# Mutating a nanobody against a DUF6438 domain-containing protein

The target is a DUF6438 domain-containing protein from Sphingomonadaceae, possibly a single domain of it: MKTVKLAAACGALAALGACATAAPGVAPAPAAGAPTSIAISVGPCFGFCPVYDVRVAADGAVVFTGERHTAVLGTRERRAAPDVYRALAADLAPFRPADGSTTAVPCTVSITDMATYTITWTGAAGQQTVATHRGGCREGAGRDLDVVLRAVPQRLGIEDWMRQTTRPGVSRG

The starting nanobody, numbered sequentially along the chain, is: QVQLVETGGGLVQPGGSLRLSCTASGFIFSYSLMTWYRQAPGKQRELVAVILSGFSFINYTDSVRGRFTISRDNTKNMVYLQMNSLKPEDTAVYYCNVIGGPSWGQGTQVTVSS

This is the structural model for those sequences.
Amino acid sequence: MKTVKLAAACGALAALGACATAAPGVAPAPAAGAPTSIAISVGPCFGFCPVYDVRVAADGAVVFTGERHTAVLGTRERRAAPDVYRALAADLAPFRPADGSTTAVPCTVSITDMATYTITWTGAAGQQTVATHRGGCREGAGRDLDVVLRAVPQRLGIEDWMRQTTRPGVSRG
Amino acid sequence: QVQLVETGGGLVQPGGSLRLSCTASGFIFSYSLMTWYRQAPGKQRELVAVILSGFSFINYTDSVRGRFTISRDNTKNMVYLQMNSLKPEDTAVYYCNVIGGPSWGQGTQVTVSS
Repeated sequence: MKTVKLAAACGALAALGACATAAPGVAPAPAAGAPTSIAISVGPCFGFCPVYDVRVAADGAVVFTGERHTAVLGTRERRAAPDVYRALAADLAPFRPADGSTTAVPCTVSITDMATYTITWTGAAGQQTVATHRGGCREGAGRDLDVVLRAVPQRLGIEDWMRQTTRPGVSRG
Repeated sequence: QVQLVETGGGLVQPGGSLRLSCTASGFIFSYSLMTWYRQAPGKQRELVAVILSGFSFINYTDSVRGRFTISRDNTKNMVYLQMNSLKPEDTAVYYCNVIGGPSWGQGTQVTVSS
């Protein structure tokens, strides 16, 4: 049985009722028929942390969307070697919850005011499995996941796009 | 199956140095995020250092930063940990692995004592 997560077909977060809604922080589903992929959504912190989404597909396609405080705002694309996807998938596999579920990765001790990450595995049929992670976790599985997530910009070749950038007149968050 | 063999541990005095080596097989080493962990008696295994293959992403736990250096040789499937200015609190069994990996080698004992 699928969770109440649905593809975000209704633009922003949809109202309750018959309209499908995506969980907060979940990246939009890729087009039907797209290869298997992993998306990482980086949410705001209290300050001027970069806010962006990045998706890497099994064929190596990388799609970045800068939302706030990133050097690039909007969408950029590049290609990584397919082995980059496989290595990232392997490193994230211990943190993947049960198929079709959305689960927070345990974190008992964390630094406050850090960004929240959402990791979305999308299968060939479009099914999604989601893990959420509070950044700055100091021990255990959450610490290991924090390390994996911090390496993602270099791993996917997006560091120059996501680099923190503060623009005049733009607020925190 | 992932196979991990750690070597290079030993007994040293405070201030001494050791170089640990790790031979890894059974996975895509060139793109893997490789780590050193350590476990002192009665404590949880903790992450010490991490290195991304083929790139300059390197990170250390605060207690070893500036004293330990992680490196790797992708042509030999080897990971190294150069440990300088060793302290008694560095005493532990050291393990290499992929991050979060389910399989562990035997580890290599490092003992720092006068």

All structures and binding outcomes here are computed predictions, and none has been tested by experiment.

## F57→S

Replacing the binder's F57 with serine lowers predicted affinity. In the starting design, this CDR2 ring lies against target R150, A151 and Q154, and its backbone hydrogen-bonds to Q154. The mutant cannot be placed reliably, probably because serine is too small to cover that stretch of helix.

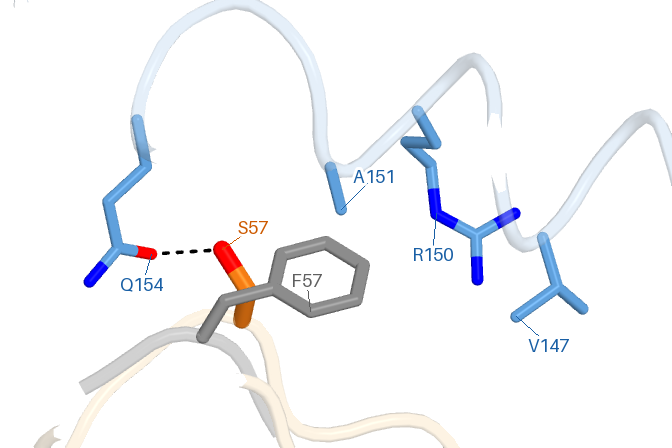
F57→S near target V147, R150, A151 and Q154, with the old side chain gray, the new one orange and target residues blue. Each close-up shows one of several predicted models, with close polar atoms joined by dashes; the description keeps to bonds found in a majority of the models.

## I28→D, L33→W and G100→R

Computed binding goes down sharply with these three mutations, and no dependable pose emerges. In the parent, the best design so far, CDR1's I28 grazes target D83 and R86, L33 rests on target V148 and A151, and CDR3's G100 brushes target P94 and D144. Tryptophan may crowd leucine's close-fitting site, but no single mutation can be blamed.

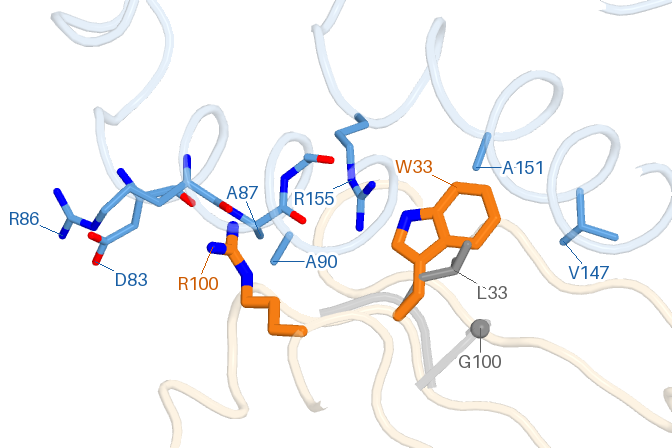
L33→W and G100→R laid onto the parent's pose, near target residues including A87, V147 and A151.

## F55→H

With histidine at CDR2 position 55, predicted affinity rises. The phenylalanine only skims target Q154, and the histidine makes no lasting contact, although binder L52 now packs against Q154. A more polar ring may suit this peripheral position and let the loop settle. The mutant becomes the parent.

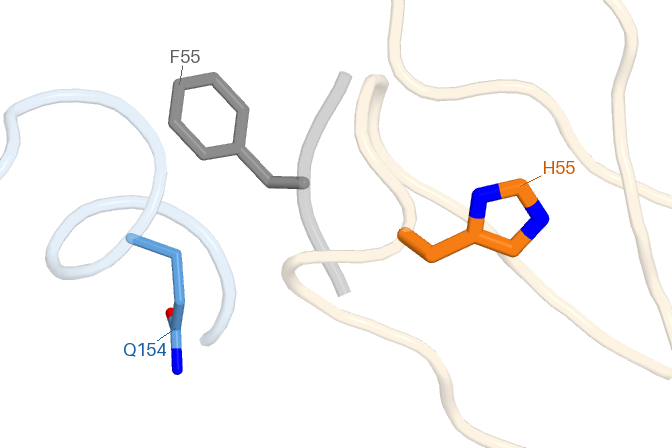
F55→H beside target Q154.

## F57→Y

Adding a hydroxyl to the binder's F57 makes computed binding go down. Tyrosine covers the same target residues as phenylalanine, R150, A151 and Q154, so the contacts do not explain the loss. The parent keeps F57.

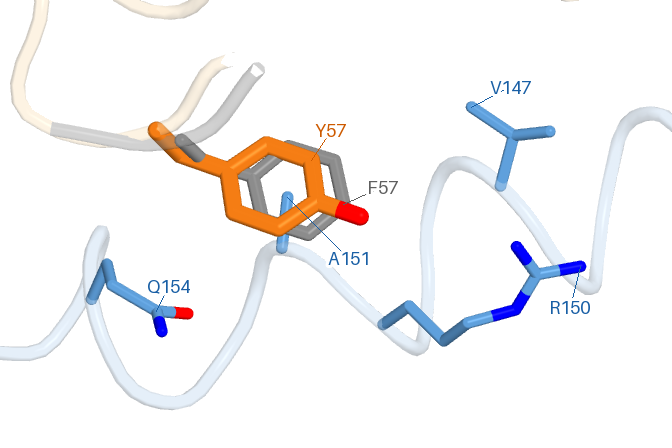
F57→Y with target V147, R150, A151 and Q154.

## S32→R

Predicted affinity rises steeply when CDR1's S32 becomes arginine. Serine hardly reaches target A87 and R155, whereas arginine lies along target A87, A90 and D91 and forms a salt bridge with D91. The gain probably reflects both parts of the side chain: a hydrocarbon stem that covers the alanines and a positive tip that pairs with the aspartate. R32 is carried forward.

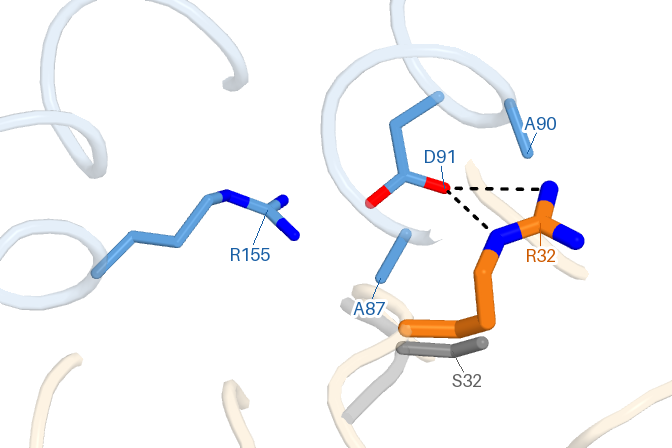
S32→R among target A87, A90, D91 and R155.

## V50→E

Glutamate in place of CDR2's V50 brings a large fall in predicted affinity. Valine packs against target V147, while glutamate forms a salt bridge with target R150 instead. Binder L33 shifts from target V148 to V147, and the framework's Y37 loses its hydrogen bond and packing with target D144. The ion pair apparently cannot repay the cost of putting a charge beside a hydrophobic patch and disturbing nearby contacts.

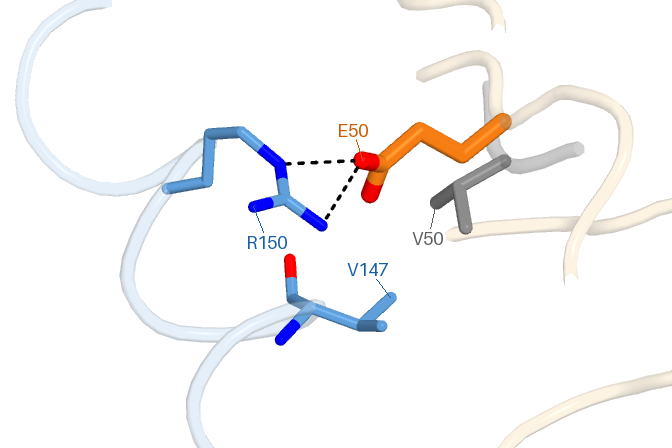
V50→E next to target V147 and R150.

## S56→G

Computed binding holds about level when CDR2's S56 becomes glycine. Both residues only graze target Q154, which suggests that the serine side chain contributes little. Binder F57 regains a backbone hydrogen bond to Q154 without clear benefit, and the parent retains S56.

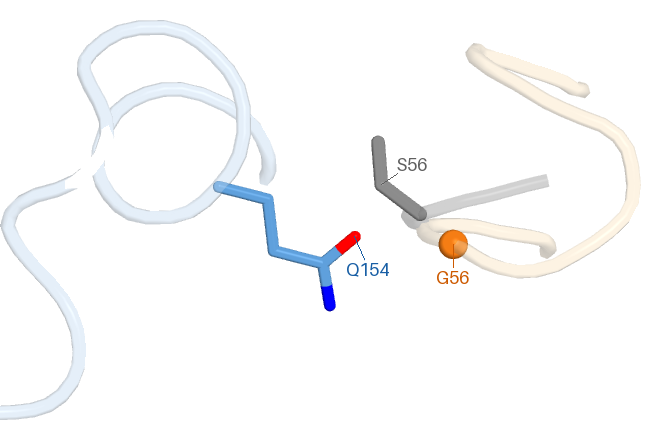
S56→G near target Q154.

## F57→V

Predicted affinity falls with valine at binder position 57. The ring's packing on target R150, A151 and Q154 disappears, and valine finds no stable contact. Elsewhere, binder L33 meets target D91, S56 hydrogen-bonds to target Q154 and I58 reaches target R150, while Y37 lets go of target D144. Hydrophobicity alone seems insufficient without the reach of a ring.

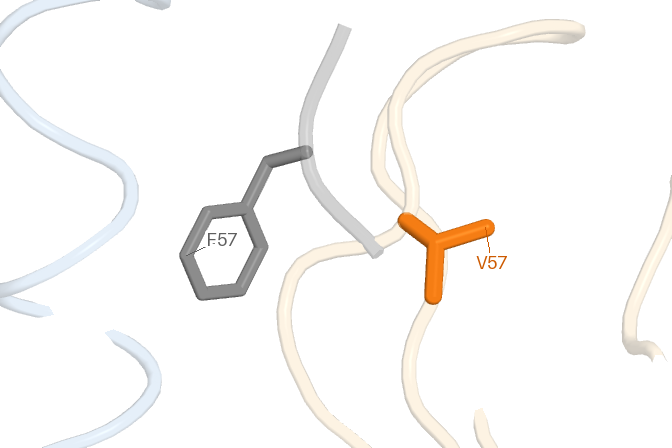
F57→V with the parent laid onto the mutant's pose, where no target residue is close enough to be drawn.

## L52→Y

Enlarging CDR2's L52 to tyrosine sends computed binding far down. Leucine sits against target Q154 and R155, but the mutant adopts a different pose, with tyrosine touching target G140 and hydrogen-bonding to its backbone. The ring may simply not fit the original site.

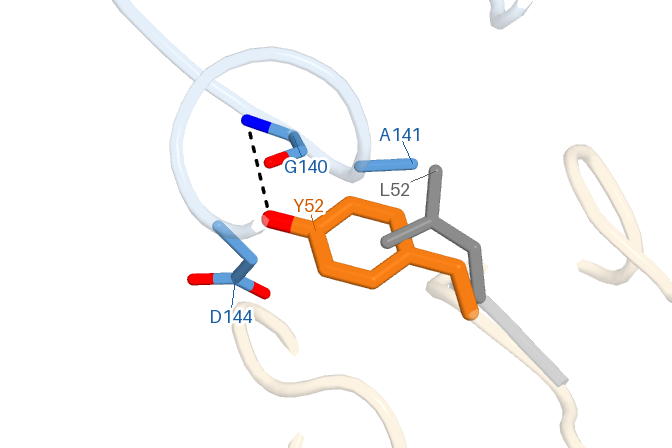
L52→Y with the parent laid onto the mutant's pose, near target G140, A141 and D144.

## I99→Y

Predicted affinity falls heavily when tyrosine replaces CDR3's I99. Isoleucine contacts target D91, D144, V147 and V148. Tyrosine keeps D144 and V148, adds target F95 and hydrogen-bonds to the D144 backbone, but gives up D91 and V147. Binder L33 picks up D91, while Y37 loses its hold on D144. The larger side chain plausibly disturbs the fit between the two target helices.

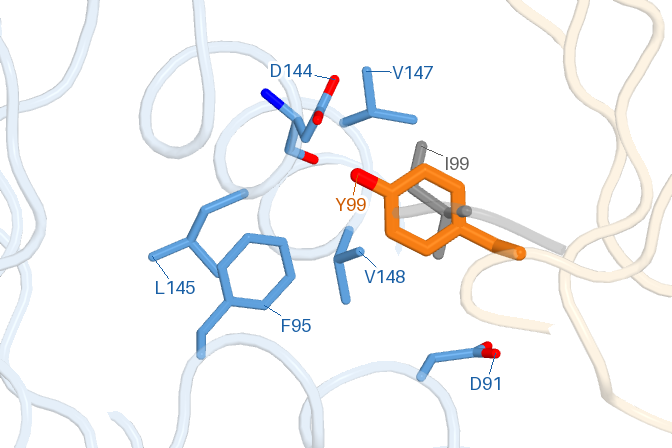
I99→Y among target D91, F95, D144, L145, V147 and V148.

## Y31→I, R32→Y and S56→A

Together, these mutations make computed binding go down markedly, leaving no trustworthy pose. In the parent, Y31 packs against target D83 and V84 and its backbone hydrogen-bonds to target R155, R32 pairs with target D91, and S56 brushes target Q154. Losing the salt bridge is a likely contributor, though the effects cannot be separated.

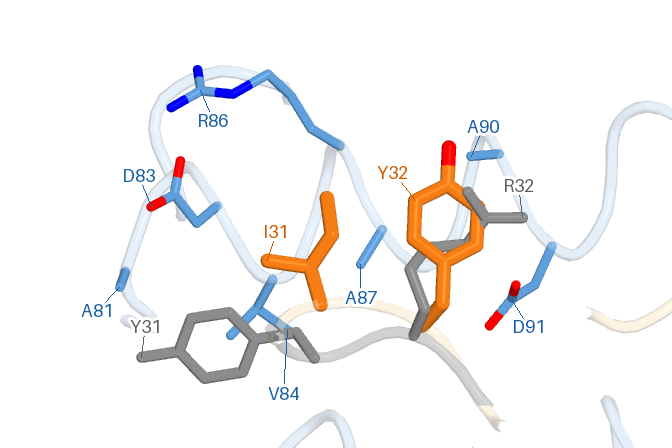
Y31→I and R32→Y laid onto the parent's pose, near target residues including D83, V84, A87 and D91.

## Y31→F

Removing the hydroxyl from CDR1's Y31 leaves predicted affinity essentially unchanged. Phenylalanine preserves the packing on target D83 and V84 and the backbone hydrogen bond to target R155, so the hydroxyl appears dispensable. Y31 stays in the parent.

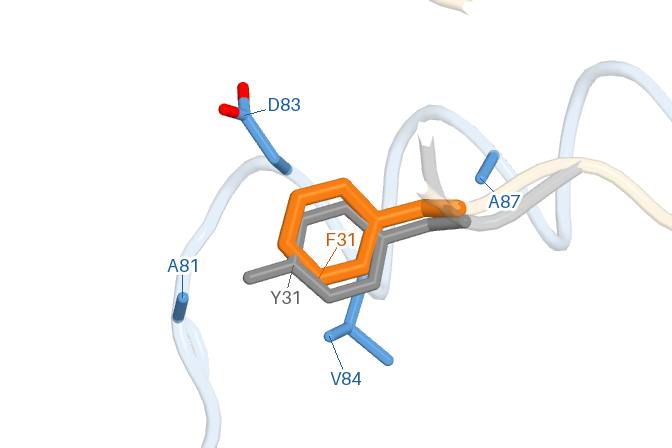
Y31→F with target A81, D83, V84 and A87.

## R32→W

Tryptophan at binder position 32 causes a steep fall in predicted affinity. Arginine's packing on target A87, A90 and D91 and its salt bridge give way to a complex that cannot be modelled with confidence. A rigid, neutral ring offers D91 no opposite charge, so bulk alone seems a poor substitute.

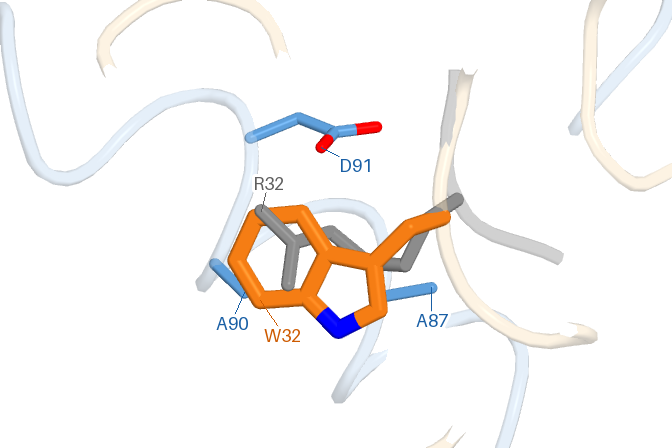
R32→W laid onto the parent's pose, beside target A87, A90 and D91.

## L52→T, F57→Y and I99→P

Computed binding goes up with this combination. Binder T52 keeps target R155 but releases Q154, Y57 covers target R150, A151 and Q154 as before, and P99 retains target D144 and V148 while leaving D91 and V147. Binder L33 gains target V147, Y37 packs against target R143, and the G100 backbone hydrogen-bonds to target D144. Binder Y31 loses its contacts with target D83, V84 and R155.

Smaller side chains at 52 and 99 may let the nanobody reseat itself, and proline may stiffen CDR3. Neither mutation is tested alone, and F57→Y by itself lowers predicted affinity in an earlier parent, so the credit belongs to the set. All three are carried forward.

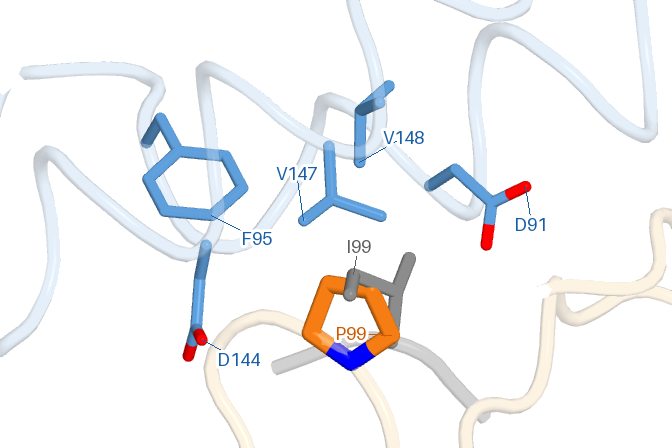
I99→P among target D91, F95, D144, V147 and V148.

## R32→T, T35→I and G101→Y

Predicted affinity falls a long way in this mutant, which has no reliable pose. The parent's R32 packs on target A90 and bridges to target D91, whereas CDR1's T35 only grazes target V147 and CDR3's G101 only grazes target D144. Threonine cannot supply the salt bridge, but the added bulk at 35 or 101 could also be responsible.

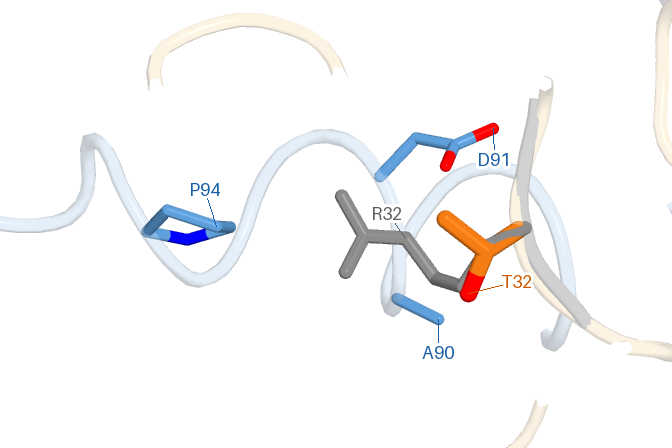
R32→T laid onto the parent's pose, near target A90, D91 and P94.

## What the target wants from a binder

The best design combines S32→R, L52→T, F55→H, F57→Y and I99→P. It has a confidently modelled interface and far higher predicted affinity than the start.

Its sequence is: QVQLVETGGGLVQPGGSLRLSCTASGFIFSYRLMTWYRQAPGKQRELVAVITSGHSYINYTDSVRGRFTISRDNTKNMVYLQMNSLKPEDTAVYYCNVPGGPSWGQGTQVTVSS

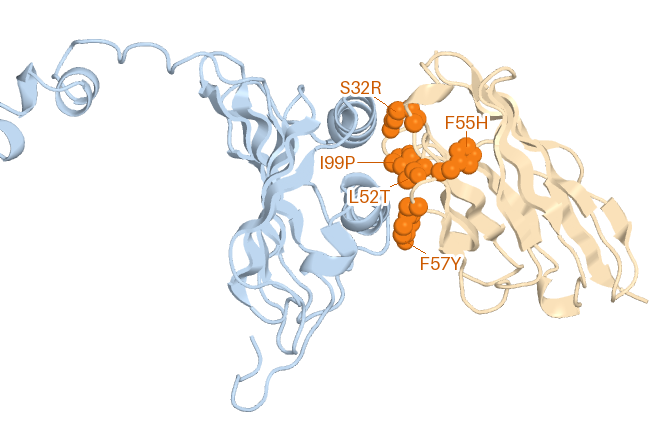
The final complex, with the target pale blue, the binder pale orange and side chains that differ from the start as orange spheres.

The predictions favor a binder that spans two target helices. On the first, they favor arginine at binder position 32, lying over target A90 and pairing with D91. Beside it, binder Y31 packs on target R86 and A90, and the L33 backbone hydrogen-bonds to D91.

On the second helix, they favor compact nonpolar side chains around target V147 and V148, supplied by binder L33, V50 and P99. An aromatic ring at binder position 57 covers target R150, A151 and Q154, and a modest side chain at 52 meets target R155. The framework's Y37 and W104 rest against target R143, with Y37 also hydrogen-bonding to it, while the binder's G100 backbone bonds to target D144. At the edge, histidine is preferred to phenylalanine at binder position 55.

The predictions argue against removing the binder's R32, shrinking 57, putting glutamate at 50, or placing tyrosine at 52 or 99. A new salt bridge or hydrogen bond is not expected to help when it comes at the expense of the surrounding fit.